The target is ParE, a plasmid stabilization protein from Alphaproteobacteria. Its binding site is a mostly helical surface where hydrophobic and aromatic side chains lie among charged ones.

Target sequence, possibly one domain of the protein: MQSHDLTLAAEEDLRGIWRYTYETWGFDQAETYFDRIEACCEAVGRKQAQSRALDGLPDGIRIHRCEHHYIVWLDGDRPIIIAILHERMDFMRRLKDRL

Starting minibinder, 87 residues: EPSFFTLLRVLGALMHLQKKYPGDEEGAYRFLREKFDEEVARDMLDHVRLVARGASEEELERVIRELLRKHFEDNEERIAAFLEAVR

Structure prediction before any mutation:
């Protein structure tokens, strides 16, 4: 049983990450990077990821930096991951579009 | 219920096989067995064979839906949403 859930938007983020990484770096790098992202998501679900809140967003939203992406979730007994965004994105703007 | 990461790995592997092993079923199967169990790898190899025969996009999508349903996700609405999202 998974320790967390992904929203449709977070799933779309993952597809984009896979496609970009595969096209830029090849299959092995994409798979390795995905293993890291998945491990971070599981750490979020097990309450083992270092996290912080974001100013301007509702209470209960937490973030964790995983490699070159931020994992963003609604905290709770079973965290709900709402975004996985590249560190250079305007993620504050994108997060408000998902809340 | 299989994770979304698992579904993406399956489709990513199929896409990769089309580029790396065109016409090389033995190489494709060796690759697949490094990543998947025998039953999954055989069904994925069937997809490789269909691509090599020039099967239509409709036939290839049907085979992918069946592969996902058989081994990973039996909810047809979730499979459809996943495949729409990766187009």
């Amino acid at each position: 049983m998974q320790s967390h859930d992904l929203t449709l938007a977070a799933e779309e983020d993952l597809r984009g990450i896979w496609r970009y990484t595969y096209e830029t770096w090849g299959f092995d790098q994409a798979e390795t990077y995905f293993d890291r992202i998945e491990a971070c998501c599981e750490a979020v679900g097990r309450k083992q990821a270092q996290s912080r809140a974001l100013d301007g967003l509702p209470d209960g939203i937490r973030i964790h930096r995983c490699e070159h992406h931020y994992i963003v979730w609604l905290d709770g007994d079973r965290p709900i991951i709402i975004a996985i965004l590249h560190e250079r994105m305007d993620f504050m703007r994108r997060l408000k579009d998902r809340l | 219920e299989p994770s979304f990461f698992t579904l993406l790995r399956v489709l990513g592997a199929l896409m990769h096989l089309q580029k790396k092993y065109p016409g090389d079923e033995e190489g494709a199967y060796r690759f697949l067995r490094e990543k998947f169990d025998e039953e999954v790898a055989r069904d994925m190899l069937d997809h490789v064979r269909l691509v090599a025969r020039g099967a239509s996009e409709e036939e290839l999508e049907r085979v992918i839906r069946e592969l996902l349903r058989k081994h990973f996700e039996d909810n047809e609405e979730r499979i459809a949403a996943f495949l729409e999202a990766v187009r």

All structures and binding outcomes here are computed predictions, not measurements. Each variant is made from the parent sequence, meaning the best design so far, and is compared with it. Replacements carry forward only when a variant becomes the new parent.

## Variant 1: M15R

Binder M15, in helix 1, rests against target Y22. Is there any predicted binding penalty from M15R?

None, and no bonus either. The arginine finds no lasting partner on the target, which suggests that the methionine's contact with Y22 contributes little.

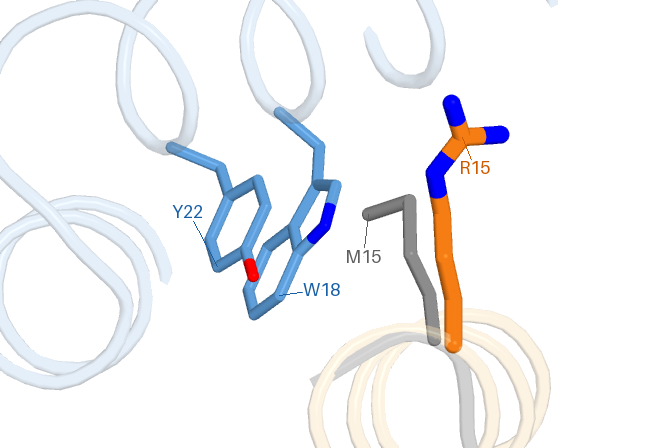
M15R is shown with the old side chain in gray, the new one in orange, and target W18 and Y22 in blue. These views use one predicted model apiece and draw its polar contacts as dashes; a bond that most other predictions lack is treated as absent in the text.

## Variant 2: G12A

Binder G12, in helix 1, only grazes target W18 and F27. True or false: the G12A variant is predicted to bind less tightly than the parent sequence.

False; predicted binding is roughly equal. The added methyl group meets target W18, while binder L8 loses contact with target L14 and R15. The gain and losses may cancel.

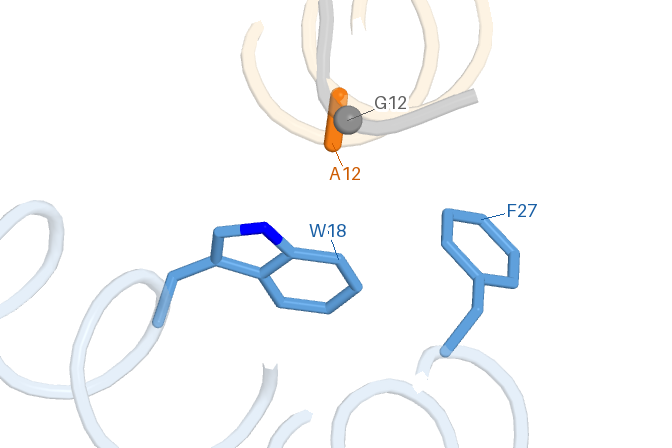
G12A is shown with target W18 and F27.

## Variant 3: F5R

Binder F5, in helix 1, nestles among target L14, F34, I37, E38 and C41. Assume F5R is introduced. Is binding predicted to drop?

Yes, it is predicted to drop sharply. The binder cannot be placed reliably, so there are no new contacts to read. A charged side chain probably fares badly in this largely hydrophobic pocket, even with acidic E38 nearby.

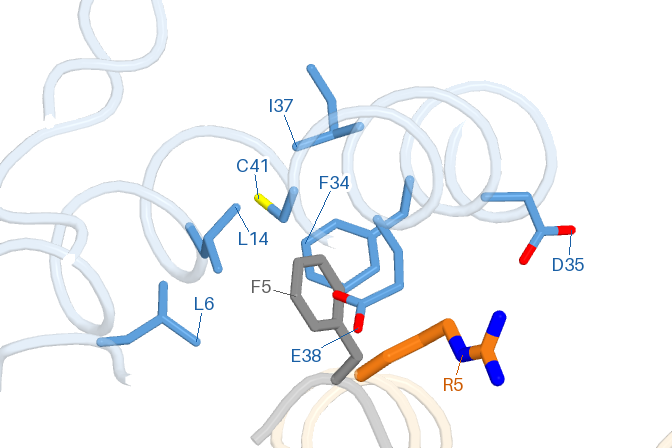
F5R is shown with target residues including L14, F34, I37 and E38.

## Variant 4: F4Q and A85H

Binder F4, in helix 1, touches target L6, E11 and L14, while A85, in helix 4, makes a backbone hydrogen bond to target R15. Do F4Q and A85H disrupt the modelled association?

No, predicted association is essentially unaffected. Q4 gives up L14 but keeps L6 and E11, adding a hydrogen bond to the L6 backbone. H85 retains its backbone bond and lies against target L8 and R15. Binder F82 gains target E11, and binder V86 leaves R15. The new contacts may compensate for the lost ring.

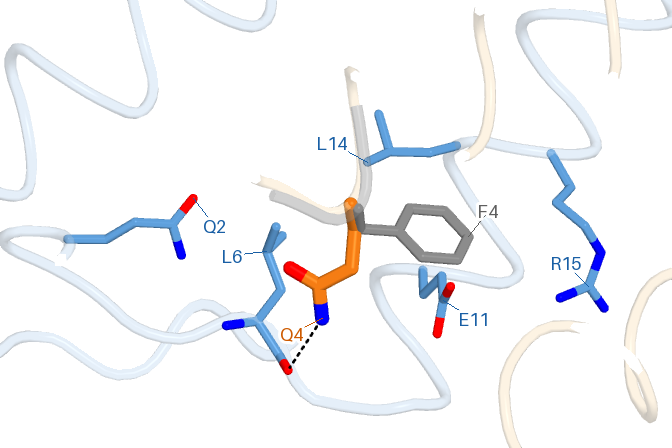
F4Q is shown with target Q2, L6, E11, L14 and R15.

## Variant 5: F5Q

F5Q puts a neutral, polar side chain where the binder's phenyl ring meets target L14, F34, I37, E38 and C41. Does it give better predicted affinity than the parent sequence has?

No, predicted affinity is poorer. Q5 no longer reaches I37 or C41. Binder R9 gains contact with target F34, including a backbone hydrogen bond, while binder K35 loses its packing against target E31. Glutamine probably fills the hydrophobic pocket less well.

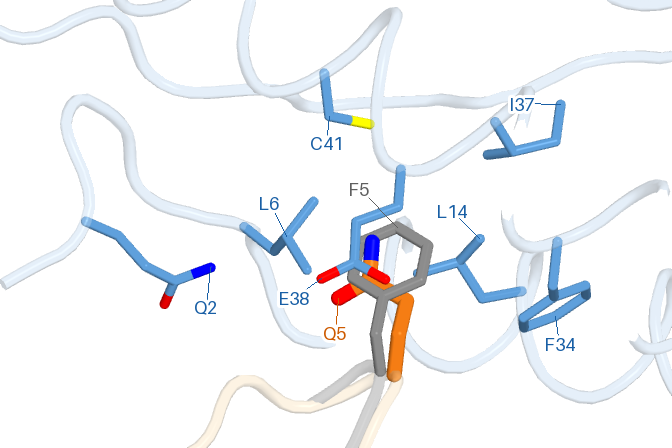
F5Q is shown with target residues including L14, F34, I37 and C41.

## Variant 6: V86Y

Binder V86, in helix 4, leans on target R15. Is any binding penalty expected from V86Y?

None is predicted, nor any bonus. The tyrosine makes no persistent target contact, and binder A85 loses its hydrogen bond to R15. These helix 4 contacts seem dispensable in this parent.

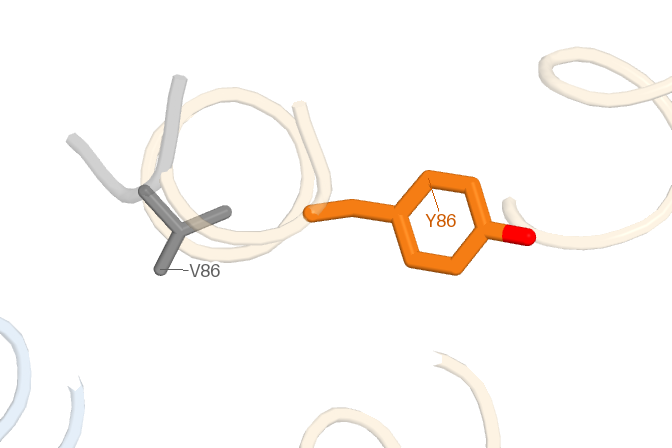
V86Y is shown with the old binder laid onto the new pose and no target residue close enough to draw.

## Variant 7: F5R and H16F

Binder F5 occupies the pocket around target F34. Farther along helix 1, H16 hydrogen-bonds to target Y22 and lies against Y22 and F27. True or false: F5R with H16F is predicted to weaken binding.

True, predicted binding is far weaker, and no reliable bound arrangement emerges. F5R alone does the same, so the charge in the pocket is a likely cause. The effect of H16F cannot be separated.

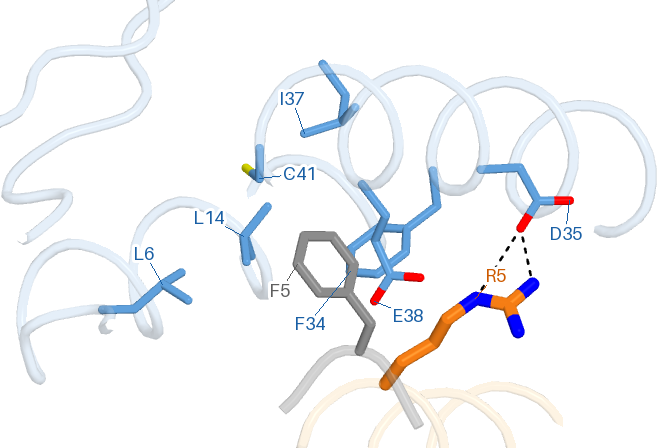
F5R is shown with target residues including L14, F34, D35 and E38.

## Variant 8: M15F and H16V

Binder M15 and H16 both touch target Y22, and H16 also hydrogen-bonds to it and contacts target F27. Assume M15F and H16V are introduced. Is binding predicted to drop?

Yes, it is predicted to drop. F15 meets target Y22 and E23, while V16 touches Y22 and F27 without the hydrogen bond. Among other shifts, binder K19 leaves Y22, and the salt bridge to target E31 passes from binder K35 to R9. The pair may seat the helix less favorably, but neither replacement can be singled out.

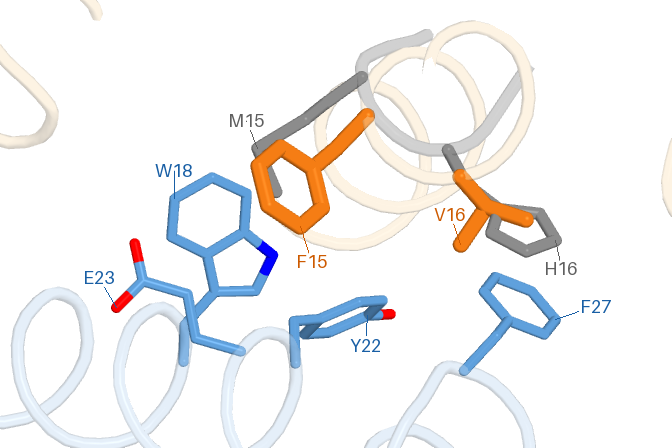
M15F and H16V are shown with target W18, Y22, E23 and F27.

## Variant 9: F5P

F5P substitutes proline for the binder ring that spans target L14, F34, I37, E38 and C41. Does it disrupt the modelled association?

Yes, predicted association is weakened. P5 reaches only F34 and E38, and binder A85 loses its hydrogen bond to target R15. Proline is nonpolar but probably too small for the pocket, and it also constrains the backbone.

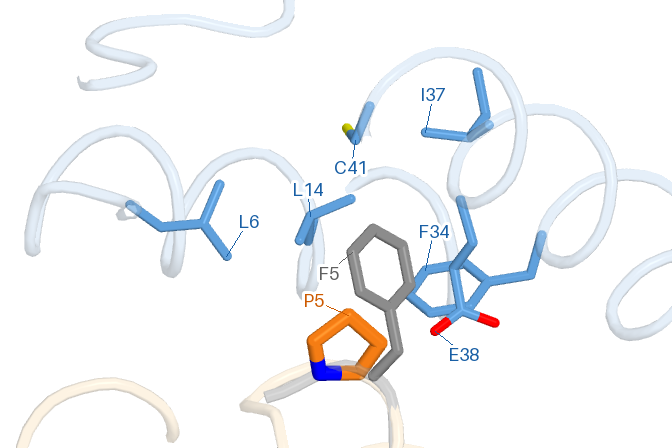
F5P is shown with target residues including L14, F34, I37 and E38.

## Variant 10: L8P and R9K

In helix 1, binder L8 contacts target L14, R15 and F34, and R9 forms salt bridges with target D35 and E38. Do L8P and R9K improve predicted affinity?

No, predicted affinity is poorer. K9 keeps both salt bridges and touches F34, but P8 retains only F34. Contacts shift elsewhere too, with binder F4 leaving target L14 and reaching Q2 and D5. Proline lacks the backbone NH that helical hydrogen bonding uses, so distortion is plausible, though its effect is not isolated.

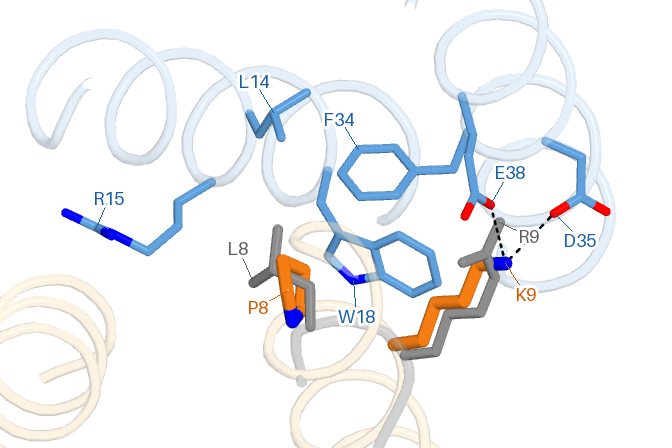
L8P and R9K are shown with target L14, R15, W18, F34, D35 and E38.

## Variant 11: H16Y

Binder H16 sits against target Y22 and F27 and hydrogen-bonds to Y22. Is there any predicted binding penalty from H16Y?

Yes, a penalty is predicted. Y16 touches both rings but lacks the hydrogen bond. Binder A85 and V86 also lose target R15, and binder K35 loses its packing against target E31. In this parent, the cost may come from these losses combined.

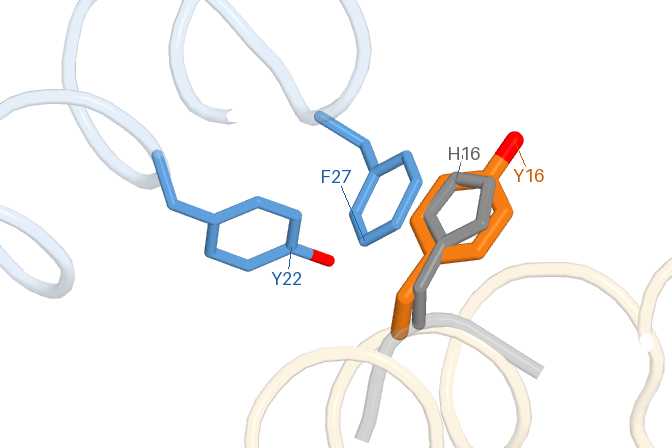
H16Y is shown with target Y22 and F27.

## Variant 12: L8M and M15E

Binder L8 lies against target L14, R15 and F34, and binder M15 against target Y22. True or false: with L8M and M15E, the binder is predicted to bind less tightly.

False; it is predicted to bind more tightly, and this variant becomes the parent sequence. M8 contacts target W18 and F34, while E15 has no consistent partner in this structure. Flexible methionine may fit well between the aromatic rings, but the gain belongs to the pair of replacements.

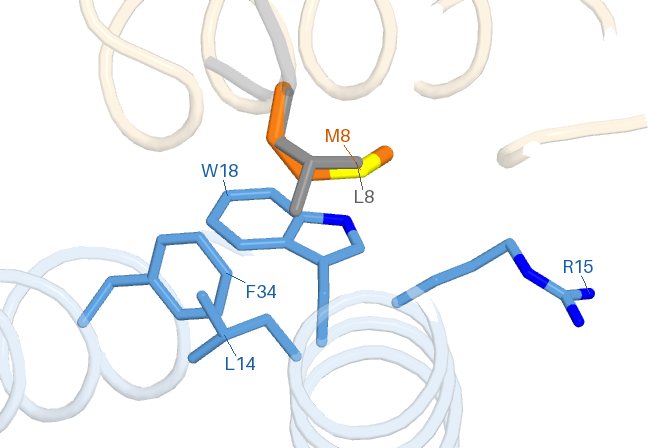
L8M is shown with target L14, R15, W18 and F34.

## Variant 13: A28L

Binder A28, in helix 2, has no regular contact with the target. Assume A28L is introduced. Is binding predicted to drop?

Yes, a drop is predicted. Leucine does not engage the target either, so the contacts do not explain the result. Its bulk might disturb the binder's own packing.

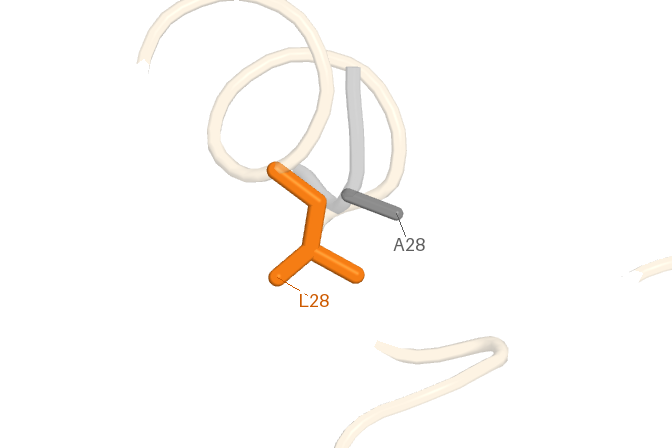
A28L is shown with the old binder laid onto the new pose and no target residue close enough to draw.

## Variant 14: E76R

Binder E76, in helix 4, makes no lasting target contact. Does reversing its charge with E76R disrupt the modelled association?

No, predicted association is strongly promoted, and E76R joins L8M and M15E in the parent sequence. R76 has no lasting target contact either. Elsewhere, binder F4 gains target R15, and binder R9 adds a salt bridge to target E31 and a hydrogen bond to the F34 backbone. Packing is lost between binder H16 and target Y22, and between binder F31 and K35 and target F27. The effect appears indirect, perhaps through overall charge or the way the helices settle.

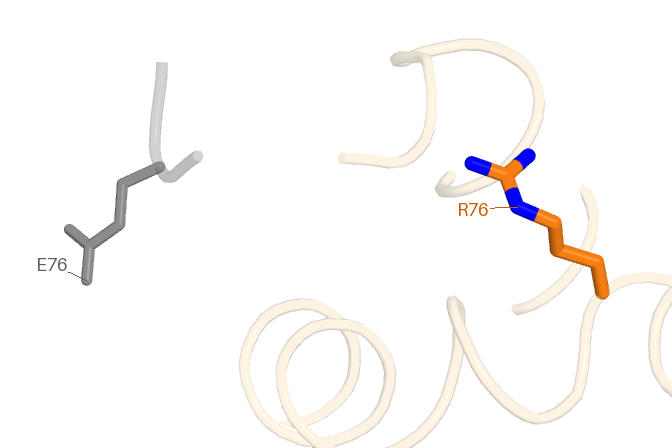
E76R is shown with the old binder laid onto the new pose and no target residue close enough to draw.

## Variant 15: F4Y

Binder F4 now touches target L6, E11, L14 and R15. Does adding a hydroxyl through F4Y give better predicted affinity than the parent sequence has?

No, predicted affinity is poorer. Y4 keeps L6, E11 and L14 but trades packing against R15 for a hydrogen bond. Target E11 gains a salt bridge with binder R65 while coming near the like charge of binder E61. The new bonds may not repay the cost of accommodating a longer, rigid side chain.

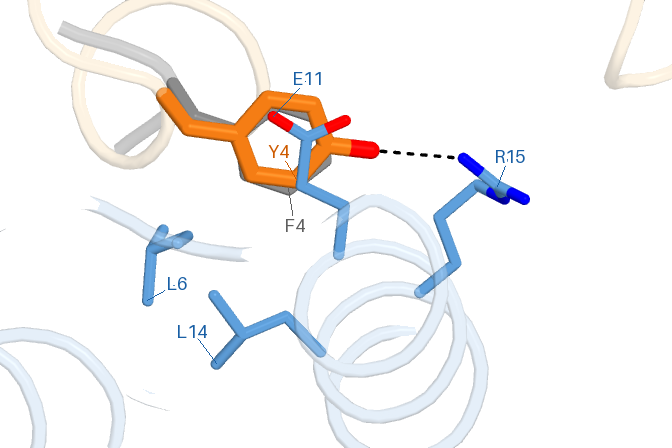
F4Y is shown with target L6, E11, L14 and R15.

## Variant 16: F5S and E15R

Binder F5 still fills its pocket. In the current parent, binder E15 forms a salt bridge with target R19, touches Y22 and lies near acidic E23. Is there any predicted binding penalty from F5S with E15R?

Yes, a large penalty is predicted. S5 touches target F34 and hydrogen-bonds to E38, but loses L14, I37 and C41. The binder's new arginine keeps only target Y22. An underfilled pocket would fit the other position 5 results, although the lost salt bridge may contribute.

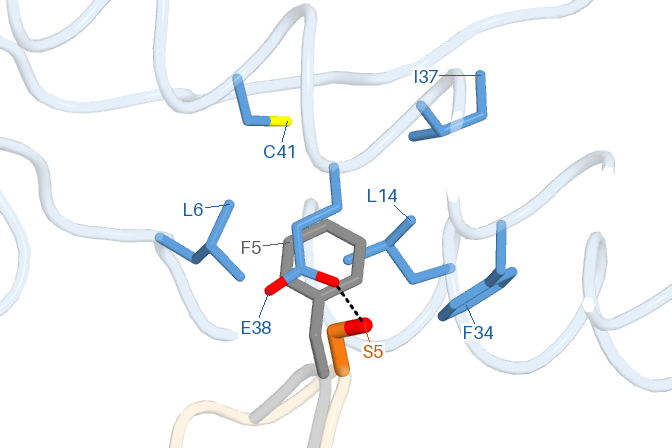
F5S is shown with target residues including L14, F34, I37 and E38.

## Variant 17: H16Y

In the current parent, binder H16 hydrogen-bonds to target Y22 and rests on F27. True or false: H16Y is predicted to loosen binding in this setting.

False; predicted binding is roughly equal. Y16 loses the hydrogen bond but lies against both rings. Packing against Y22 is a gain this time and may offset the loss, whereas the parent of variant 11 already has it.

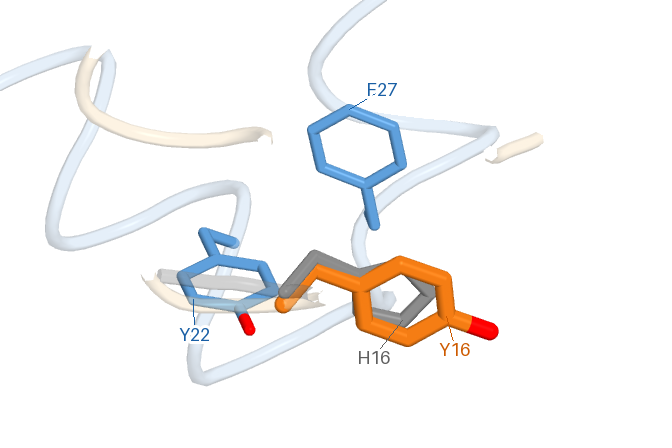
H16Y is shown beside target Y22 and F27.

## Variant 18: S3A and A13W

Binder S3, in a loop, touches target Q2, and binder A13, in helix 1, touches target F27. Assume S3A and A13W are introduced. Is binding predicted to drop?

Yes, it is predicted to drop. A3 only brushes Q2, while W13 stays on F27. Binder K19 gains target Y22, but H16 loses its hydrogen bond there, and binder R87 loses its salt bridge and backbone hydrogen bond with target D28. Bulky tryptophan may displace its neighbors, though S3A could share the cost.

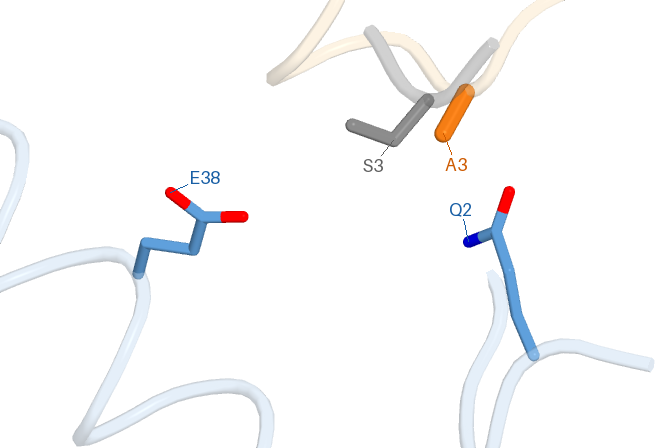
S3A is shown with target Q2 and E38.

## Variant 19: F4Y and R87L

Binder F4 contacts target L6, E11, L14 and R15. The binder's terminal R87 rests on target F27 and E31, forms salt bridges with D28 and D35, and hydrogen-bonds to T32 and the D28 backbone. Do F4Y and R87L disrupt the modelled association?

Yes, predicted association is severely disrupted. Y4 hydrogen-bonds to target R15 but loses L6. L87 touches target F27 and D28 with none of arginine's polar bonds. Since F4Y alone costs less, losing that network probably adds to the penalty.

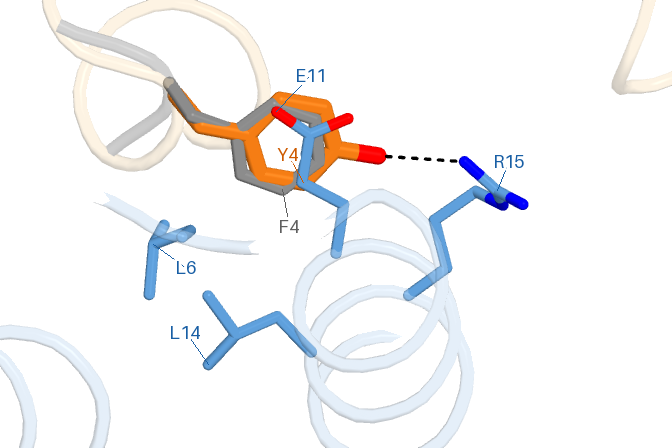
F4Y is shown beside target L6, E11, L14 and R15.

## The resulting design

The best design overall is variant 14, which carries L8M, M15E and E76R and is predicted to bind far better than the starting design.

Final sequence: EPSFFTLMRVLGALEHLQKKYPGDEEGAYRFLREKFDEEVARDMLDHVRLVARGASEEELERVIRELLRKHFEDNRERIAAFLEAVR

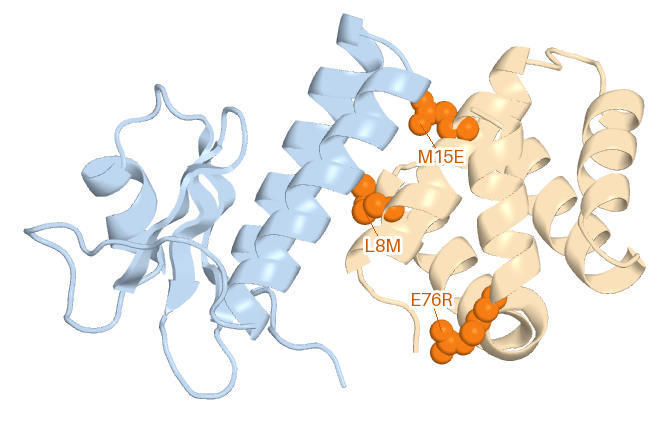
The final complex shows the target in pale blue and the binder in pale orange, with L8M, M15E and E76R as orange spheres.

## What ParE wants from a binder

The predictions favor an interface carried by binder helix 1. The clearest preference is for a large hydrophobic ring at position 5, set among target L14, F34, I37 and C41. Position 4 favors phenylalanine over tyrosine, although glutamine is tolerated alongside A85H. Methionine at position 8, against target W18 and F34, is favored together with glutamate at position 15. Histidine at position 16 suits target Y22 and F27, and tyrosine matches it only in the later parent.

Around this core, the modelled complex pairs binder R9 with target E31, D35 and E38, and binder R87 with target D28 and D35, suggesting that this acidic stretch wants positive partners. Arginine is also favored at binder position 76, without direct contact.

The predictions argue against charged, polar or small residues at binder position 5, and against leucine at position 28. Proline at 8, tryptophan at 13 and leucine at 87 also look best avoided, though each is tested only alongside another replacement.